An arginine projects from a helix of the target, an HPt domain-containing protein from Alphaproteobacteria, and the starting antibody Fv gathers its heavy-chain CDR-H3 loop around it. Every structure here, and every gain, loss or lack of change, is computed rather than measured.

Target sequence: MANPNSAQSYEEMIAQAEAAVASLRGAYRQQLTEDVAALVDIWAKLEPEAPDATLDEVHSLAHNVKGQGGSFGYDLVTSIGASLCDYLRSGHRVSARELDIVHAHLKLLKLVSDNDVSGTGGEMGERIVEKLRALTS

Starting antibody: VH: QVQLVQSGAEVKKPGASVKVSCKASGYTFFPLPINWVRQAPGQGLEWIGWITMLPGITKYNEKFKGRVTMTRDTSISTAYMELSRLRSDDTAVYYCATIRETGDDALAYWGQGTLVTVSS VL: DIQMTQSPSSLSASVGDRVTITCKASQNINNYLAWFQQKPGKAPKALIYSASSLQSGVPSRFSGSGSGTDFTLTISSLQPEDFATYYCQQYQYSEYTFGQGTKLEIK

Backbone model:
Amino acid sequence: MANPNSAQSYEEMIAQAEAAVASLRGAYRQQLTEDVAALVDIWAKLEPEAPDATLDEVHSLAHNVKGQGGSFGYDLVTSIGASLCDYLRSGHRVSARELDIVHAHLKLLKLVSDNDVSGTGGEMGERIVEKLRALTS
Amino acid sequence: QVQLVQSGAEVKKPGASVKVSCKASGYTFFPLPINWVRQAPGQGLEWIGWITMLPGITKYNEKFKGRVTMTRDTSISTAYMELSRLRSDDTAVYYCATIRETGDDALAYWGQGTLVTVSS
Amino acid sequence: DIQMTQSPSSLSASVGDRVTITCKASQNINNYLAWFQQKPGKAPKALIYSASSLQSGVPSRFSGSGSGTDFTLTISSLQPEDFATYYCQQYQYSEYTFGQGTKLEIK
Repeated sequence: MANPNSAQSYEEMIAQAEAAVASLRGAYRQQLTEDVAALVDIWAKLEPEAPDATLDEVHSLAHNVKGQGGSFGYDLVTSIGASLCDYLRSGHRVSARELDIVHAHLKLLKLVSDNDVSGTGGEMGERIVEKLRALTS
Repeated sequence: QVQLVQSGAEVKKPGASVKVSCKASGYTFFPLPINWVRQAPGQGLEWIGWITMLPGITKYNEKFKGRVTMTRDTSISTAYMELSRLRSDDTAVYYCATIRETGDDALAYWGQGTLVTVSS
Repeated sequence: DIQMTQSPSSLSASVGDRVTITCKASQNINNYLAWFQQKPGKAPKALIYSASSLQSGVPSRFSGSGSGTDFTLTISSLQPEDFATYYCQQYQYSEYTFGQGTKLEIK
């Protein structure tokens, strides 16, 4: 099927496709870094007497993190984002527990982003996901 | 299992301040919020406030606002409660308490208590 | 502010008796109510959470019931070790409130 005279052209097309994917992955990483920085900034401004607006804004940004990570092979980021979205969607009364659990999610997102953890994060990533399930159930 | 260990008894003069510590251990994940509750001799339990251990957010009983400060040091899993401008009616046992790591927010685990005596 | 009112303030009962202590909230607290036992010189011990759920390690003779504003702690067959003061507490709102306590004396 492949023409020997076009083998170099075929390899060049594969290399261009791989370079395009690498470029899109780089853009995603920068966006993730910016989104996580925004989450940290929003959370730092939390007013404990009126937390709802801050929690809504965190929920919005977490939705973006959840929705984009899977397309670029960032399954652990997606799992942490999904856990946070589900927790915030439940309509909980705001409690000290809720504030600690949201904070823990944001620290994990920052850790994963700062260390460019892709995929599931292996055995450590699986432990993180299971511990988040226990904390949020 | 979660355990809370408090600092020792204190004797103070009116107008002074006291700082009580509460060290948490036995958590699987991280120390969850610490509540402070006091009990004057022969009296009931009175909630003072709580502090979240990760962000350090506080909520105080209005009765104590302006006199109480709660802090924590996450590196040693320890919470602190400081009460200023002490009066004789602040004489009490001060407890720290916390919730389960999962489930309900009831105060499941309690420290041993710290007696604070305020006398002239 | 939520007020929690316990009744009675004190009572005396014999071993084997059925004892009932009530707690009334000034506002709806759904099922966010806990019961504690405190013996002299000791920290409070959690008995009941979520109005009716038994804390692990607590004898089955203790039970809780109620929701909304009216709650009850029942000891079905009083034992000598049940001499103590009992407190209810609401945790529906961010500022927690205890009842004034019920002292149980055993004869």

Numbering runs sequentially along each chain. Each mutant is built on and compared with the template, the best design so far.

## Mutant 1

What happens with heavy-chain G103→Y and light-chain Y91→Q?

Prediction: The pair is highly damaging. In the template, G103 in CDR-H3 and Y91 in CDR-L3 make backbone hydrogen bonds to target R97 and R93, respectively. The mutant cannot be placed reliably. Replacing glycine may crowd or reshape the loop, but either edit could be responsible.

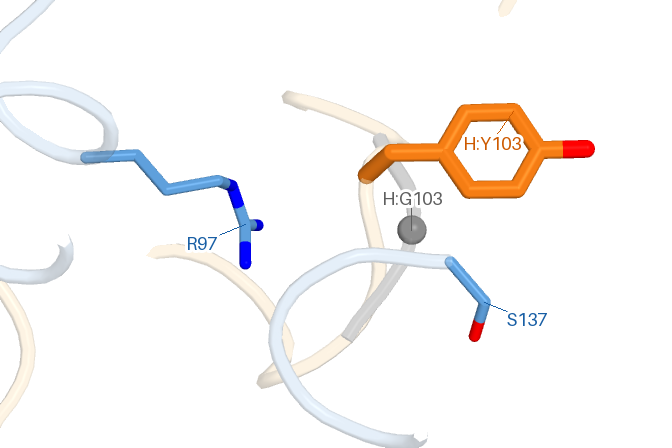
Heavy-chain G103→Y on the template's pose near target R97 and S137, with the old side chain gray, the new one orange and target residues blue. These views use one predicted model apiece and draw its polar contacts as dashes; the text follows the consensus of the predictions, so the two can differ.

## Mutant 2

How do heavy-chain T28→N and F29→V fare in CDR-H1?

Prediction: Both are tolerated together, and the template stays. Position 28 has no lasting target contact either way. F29 rests against target K131, A134 and L135, whereas valine reaches only L135. Some packing elsewhere also goes, so the aromatic ring appears dispensable.

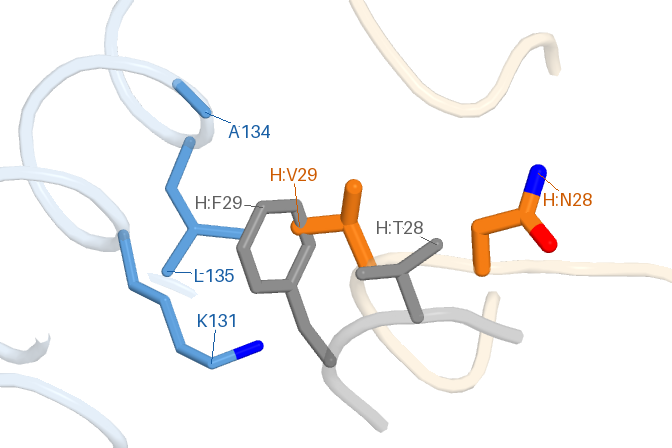
Heavy-chain T28→N and F29→V beside target K131, A134 and L135.

## Mutant 3

What follows from heavy-chain R100→D and D105→S?

Prediction: The modelled interaction gets much weaker, with no dependable pose. In the template's CDR-H3, R100 makes a backbone hydrogen bond to target R97, and D105 forms salt bridges with target R93 and R97. Serine cannot supply that negative charge, a plausible cost, though the charge reversal at 100 may also matter.

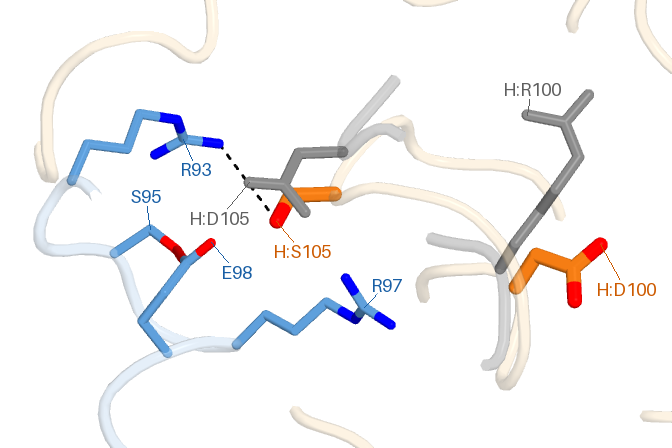
Heavy-chain R100→D and D105→S with target R93, S95, R97 and E98.

## Mutant 4

What do heavy-chain F29→Y and R100→L do?

Prediction: They are expected to hurt. Tyrosine adds a hydroxyl to the ring lying against target K131, A134 and L135, while leucine removes a charge from a residue whose backbone bonds to target R97. The resulting pose is too uncertain to reveal which matters.

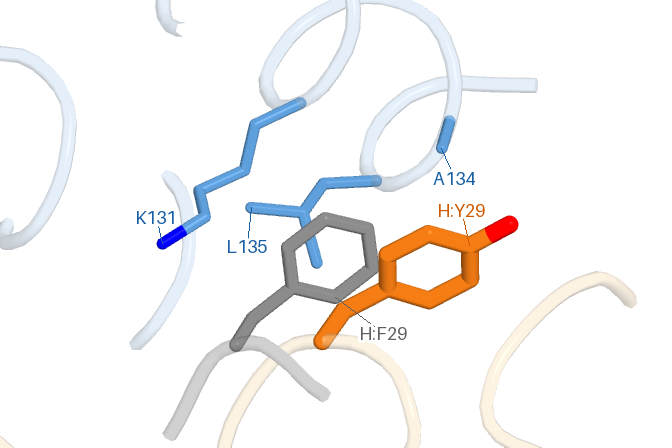
Heavy-chain F29→Y near target K131, A134 and L135.

## Mutant 5

How does the interface respond to heavy-chain F29→E and light-chain S94→G?

Prediction: The modelled interface improves, and this mutant becomes the template. E29 trades the ring's packing for a salt bridge and a backbone hydrogen bond with target K131. In CDR-L3, where S94 had no stable contact, G94 bonds backbone to backbone with target R93. Charge pairing and glycine's flexibility could each contribute. Elsewhere, heavy-chain I57 gains target W43 while some other packing is lost.

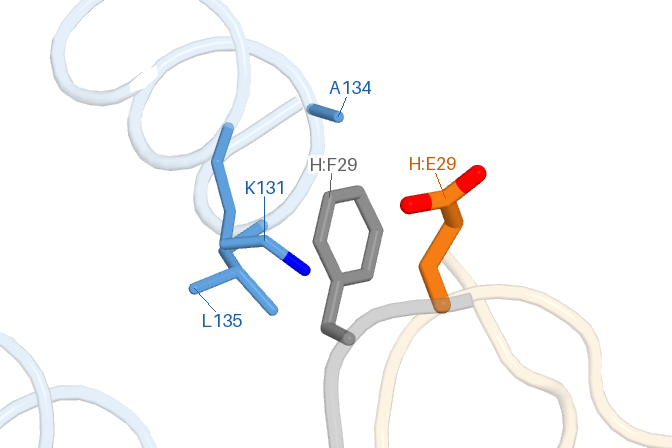
Heavy-chain F29→E with target K131, A134 and L135.

## Mutant 6

What comes of heavy-chain T102→V and light-chain G94→D?

Prediction: Predicted binding is far weaker, and no trustworthy pose emerges. T102 in CDR-H3 only grazes target R97 and A134, and valine takes away its hydroxyl. Aspartate might seem suited to target R93, but G94 meets that residue through its backbone, in a geometry a side chain could disturb. Neither edit is tested alone.

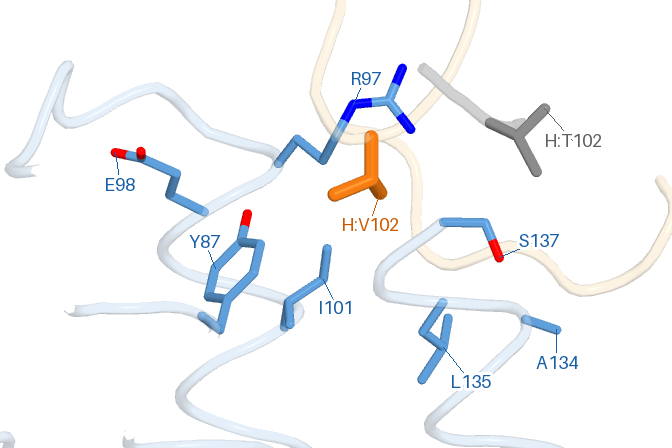
Heavy-chain T102→V on the template's pose, with target residues including R97, E98 and A134.

## Mutant 7

What is the effect of heavy-chain G103→R and D104→H?

Prediction: The modelled interface deteriorates sharply, leaving the placement unresolved. In the template, G103 brushes target R97 and D104 makes a backbone hydrogen bond to it. Adding bulk and positive charge while removing an acid probably suits this arginine's surroundings poorly.

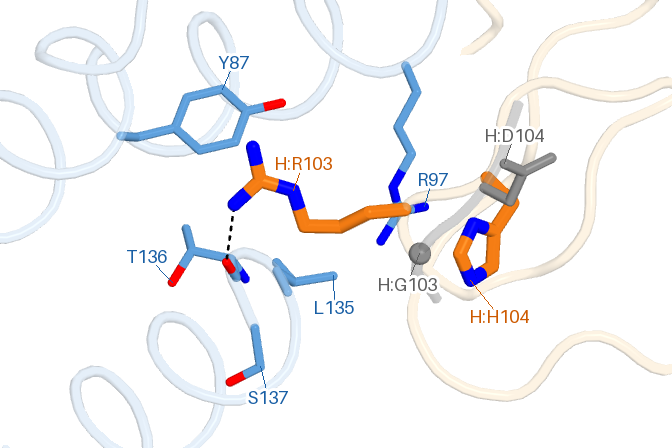
Heavy-chain G103→R and D104→H near target Y87, R97 and L135.

## Mutant 8

Where do heavy-chain W50→V and K59→H lead?

Prediction: These CDR-H2 edits are expected to hurt badly. W50 covers target A96 and L99, while K59 lightly meets target P48. Valine may leave a gap where the broad tryptophan ring sat, but without a credible pose the histidine cannot be ruled out.

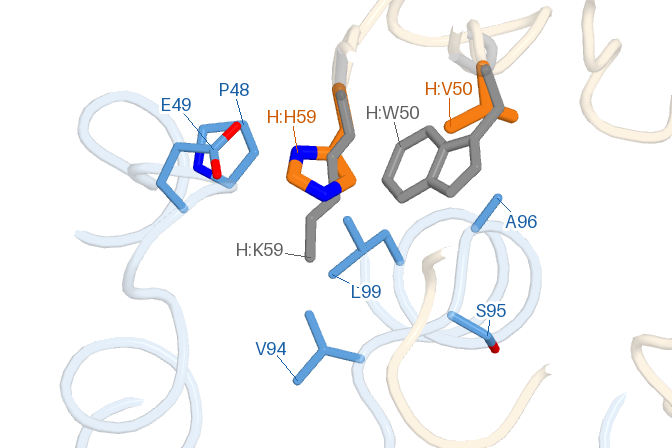
Heavy-chain W50→V and K59→H on the template's pose near target P48, E49, A96 and L99.

## Mutant 9

What happens with heavy-chain P55→R, I99→P and D104→Y?

Prediction: The combination is severely damaging and yields no reliable complex. P55 in CDR-H2 lies against target H103. In CDR-H3, I99 leans on target R97 and D104 bonds to it through the backbone. Proline could distort that loop, and either larger side chain could crowd the interface.

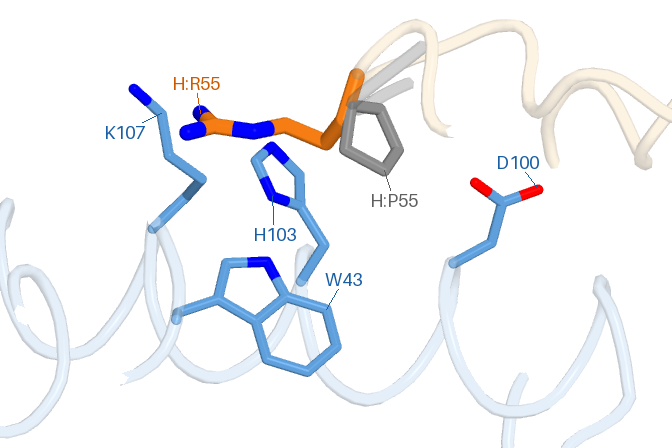
Heavy-chain P55→R on the template's pose near target W43, D100 and H103.

## Mutant 10

What does heavy-chain F30→M do alone?

Prediction: The modelled interaction is about as strong as before, so the edit is not kept. Methionine retains this CDR-H1 position's contacts with target D100 and L135 and adds I101, suggesting that a flexible hydrophobic chain can replace the ring. Elsewhere, heavy-chain I57 leaves target W43, and heavy-chain K65 loses its salt bridge to target E49.

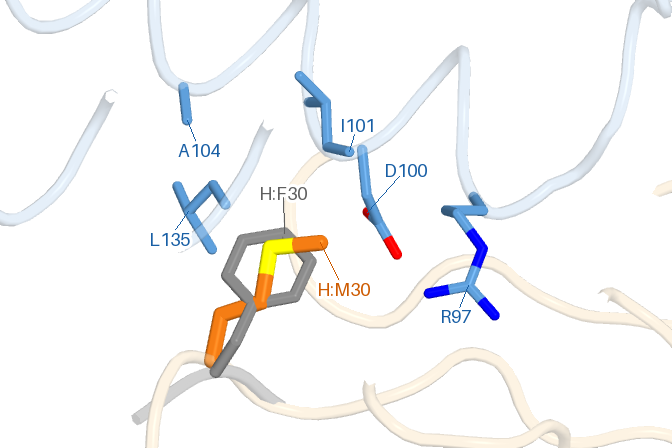
Heavy-chain F30→M with target D100, I101 and L135.

## Mutant 11

How does heavy-chain L54→F fare?

Prediction: Predicted binding is weaker. L54 in CDR-H2 makes a backbone hydrogen bond to target D100, whereas phenylalanine loses it and only skims target D100 and H103. The bulkier ring may push the backbone out of bonding position.

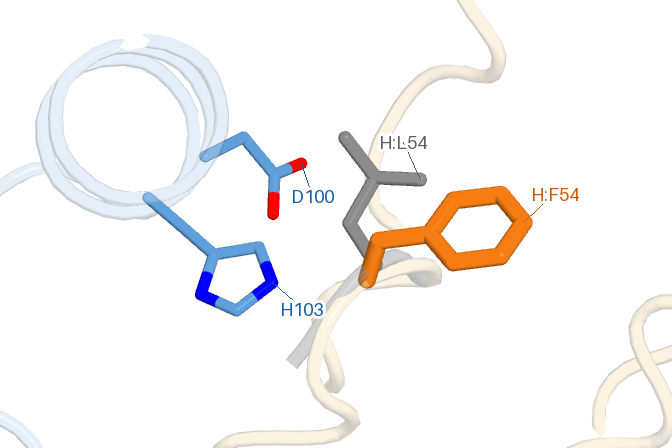
Heavy-chain L54→F beside target D100 and H103.

## Mutant 12

What follows from heavy-chain P55→A?

Prediction: The edit is highly advantageous and enters the template. Alanine keeps the contact with target H103 and adds a backbone hydrogen bond to target D100. Heavy-chain T52 and the backbone of M53 also gain bonds to that aspartate.

Proline has no backbone NH to donate, so alanine probably helps complete a cradle for the carboxylate. Arginine also has this NH, but in mutant 9 it came with extra bulk and other edits. The gain arrives even though heavy-chain R100 and D104 lose their hydrogen bonds to target R97, and D105 its salt bridge there.

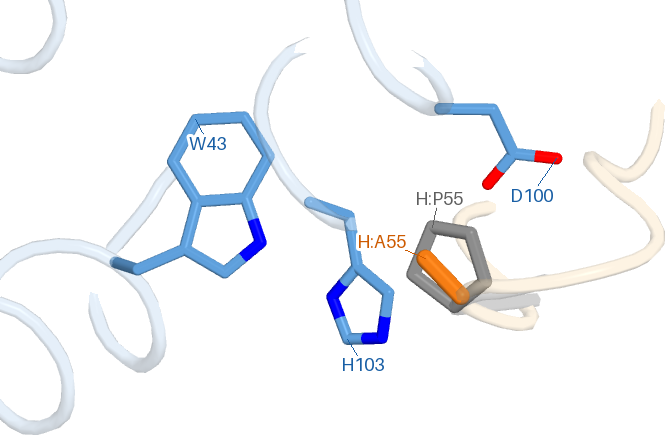
Heavy-chain P55→A with target W43, D100 and H103.

## Mutant 13

What comes of heavy-chain F30→H and M53→K with light-chain E95→Y?

Prediction: The set is tolerated without displacing the template. H30 gives up packing against target D100 and I101, keeps L135 and hydrogen-bonds to the backbone of A134. K53 preserves the backbone bond to target D100, and light-chain position 95 stays out of steady contact. The CDR-H3 bonds to target R97 return, with no net benefit.

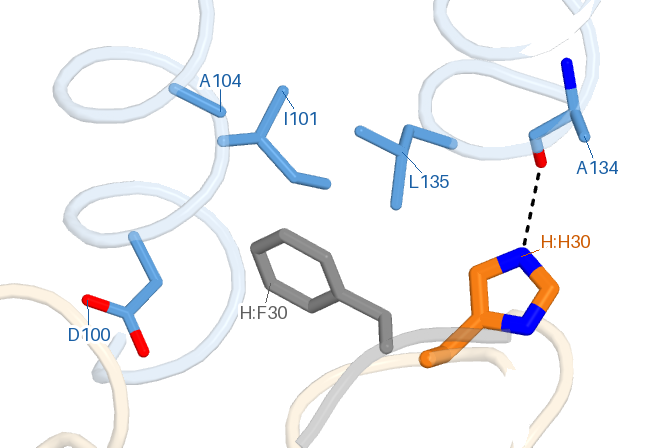
Heavy-chain F30→H near target D100, I101, A134 and L135.

## Mutant 14

What is the effect of light-chain Y91→H?

Prediction: Predicted binding is essentially unchanged, and the template stays. Histidine keeps tyrosine's backbone hydrogen bond to target R93, which apparently does not require that particular ring. The CDR-H3 bonds to target R97 again reappear without an overall gain.

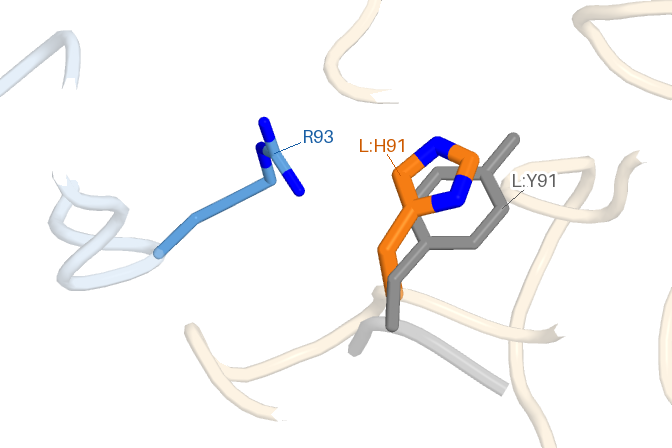
Light-chain Y91→H beside target R93.

## Mutant 15

How do heavy-chain F30→H and T52→W work together?

Prediction: The modelled interaction gets far weaker, with no convincing pose. F30 contacts target D100, I101 and L135, while T52 fits against A96 and D100 and hydrogen-bonds to the latter. Since H30 was tolerated in mutant 13, albeit with other edits, tryptophan is the likelier cause. It removes the hydroxyl and may overfill the space beside the aspartate.

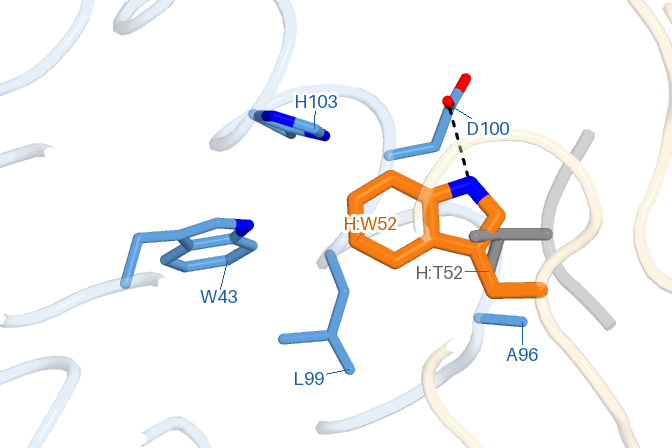
Heavy-chain T52→W with target residues including A96, L99 and D100.

## Mutant 16

What happens with heavy-chain F30→M and I99→V plus light-chain Y32→K?

Prediction: The combination is expected to help, and it becomes the template. M30 lies against target I101 and L135 but no longer D100, and the smaller V99 still touches target R97. In CDR-L1, K32 loses tyrosine's contact with target R93, which also parts from light-chain Y91 and heavy-chain D105.

Meanwhile, heavy-chain E29, P33 and D105 gain packing with target A134, R97 and S95, respectively. This suggests a slight resettling, but the contacts do not single out a cause, and M30 alone was neutral on an earlier template.

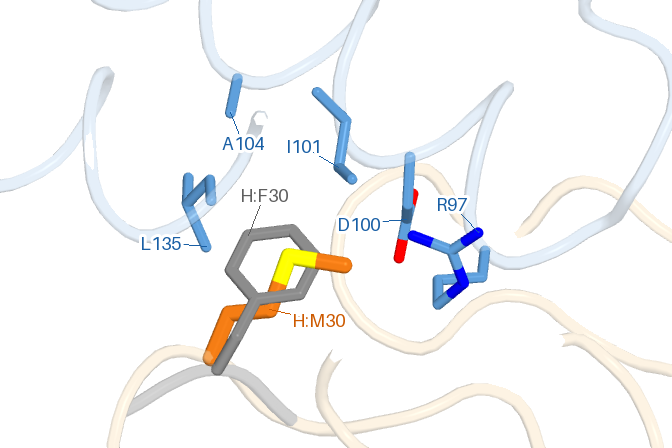
Heavy-chain F30→M near target D100, I101 and L135.

## Mutant 17

What do heavy-chain P33→T and M53→N do?

Prediction: The modelled interface deteriorates greatly. Threonine in CDR-H1 keeps proline's contact with target A96 but loses R97, while N53 retains the backbone bond to target D100. Heavy-chain E29, M30 and V99 also lose packing, although I57 regains target L99. Proline's rigidity may have supported the neighboring loops, but the asparagine could share the blame.

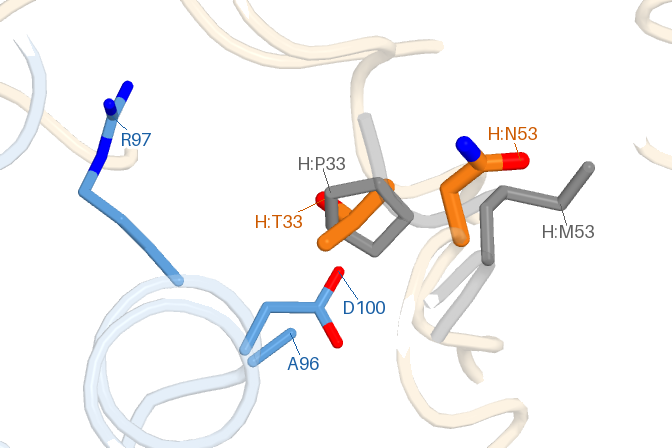
Heavy-chain P33→T and M53→N with target A96, R97 and D100.

## What the target wants

The best design is mutant 16, with a confidently modelled interface and predicted binding far stronger than at the start. It carries heavy-chain F29→E, F30→M, P55→A and I99→V, and light-chain Y32→K and S94→G.

Final antibody: VH: QVQLVQSGAEVKKPGASVKVSCKASGYTEMPLPINWVRQAPGQGLEWIGWITMLAGITKYNEKFKGRVTMTRDTSISTAYMELSRLRSDDTAVYYCATVRETGDDALAYWGQGTLVTVSS VL: DIQMTQSPSSLSASVGDRVTITCKASQNINNKLAWFQQKPGKAPKALIYSASSLQSGVPSRFSGSGSGTDFTLTISSLQPEDFATYYCQQYQYGEYTFGQGTKLEIK

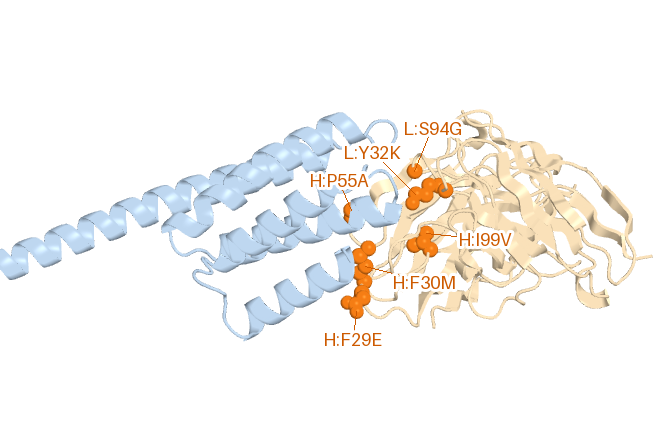
The final complex, with the target pale blue, the binder pale orange and side chains that differ from the start as orange spheres.

Most clearly, the predictions favor surrounding target D100 with hydrogen bonds from heavy-chain T52 and the backbone of positions 53 to 55. That means a small hydroxyl side chain at 52, leucine over phenylalanine at 54, and alanine over proline at 55.

With less certainty, because the evidence comes largely from combined edits, they favor heavy-chain acids at 29 and 105 facing target K131 and R97. They also support hydrophobic cover from heavy-chain M30 over target I101 and L135, P33 and W50 over A96, and V99 against R97, although position 30 accepts histidine too. Light-chain contacts with target R93 appear negotiable.

The predictions argue against bulk at heavy-chain 52, 54 and 103, and against combinations that replace heavy-chain P33, W50 or R100, strip the acids from CDR-H3, or put aspartate at light-chain 94.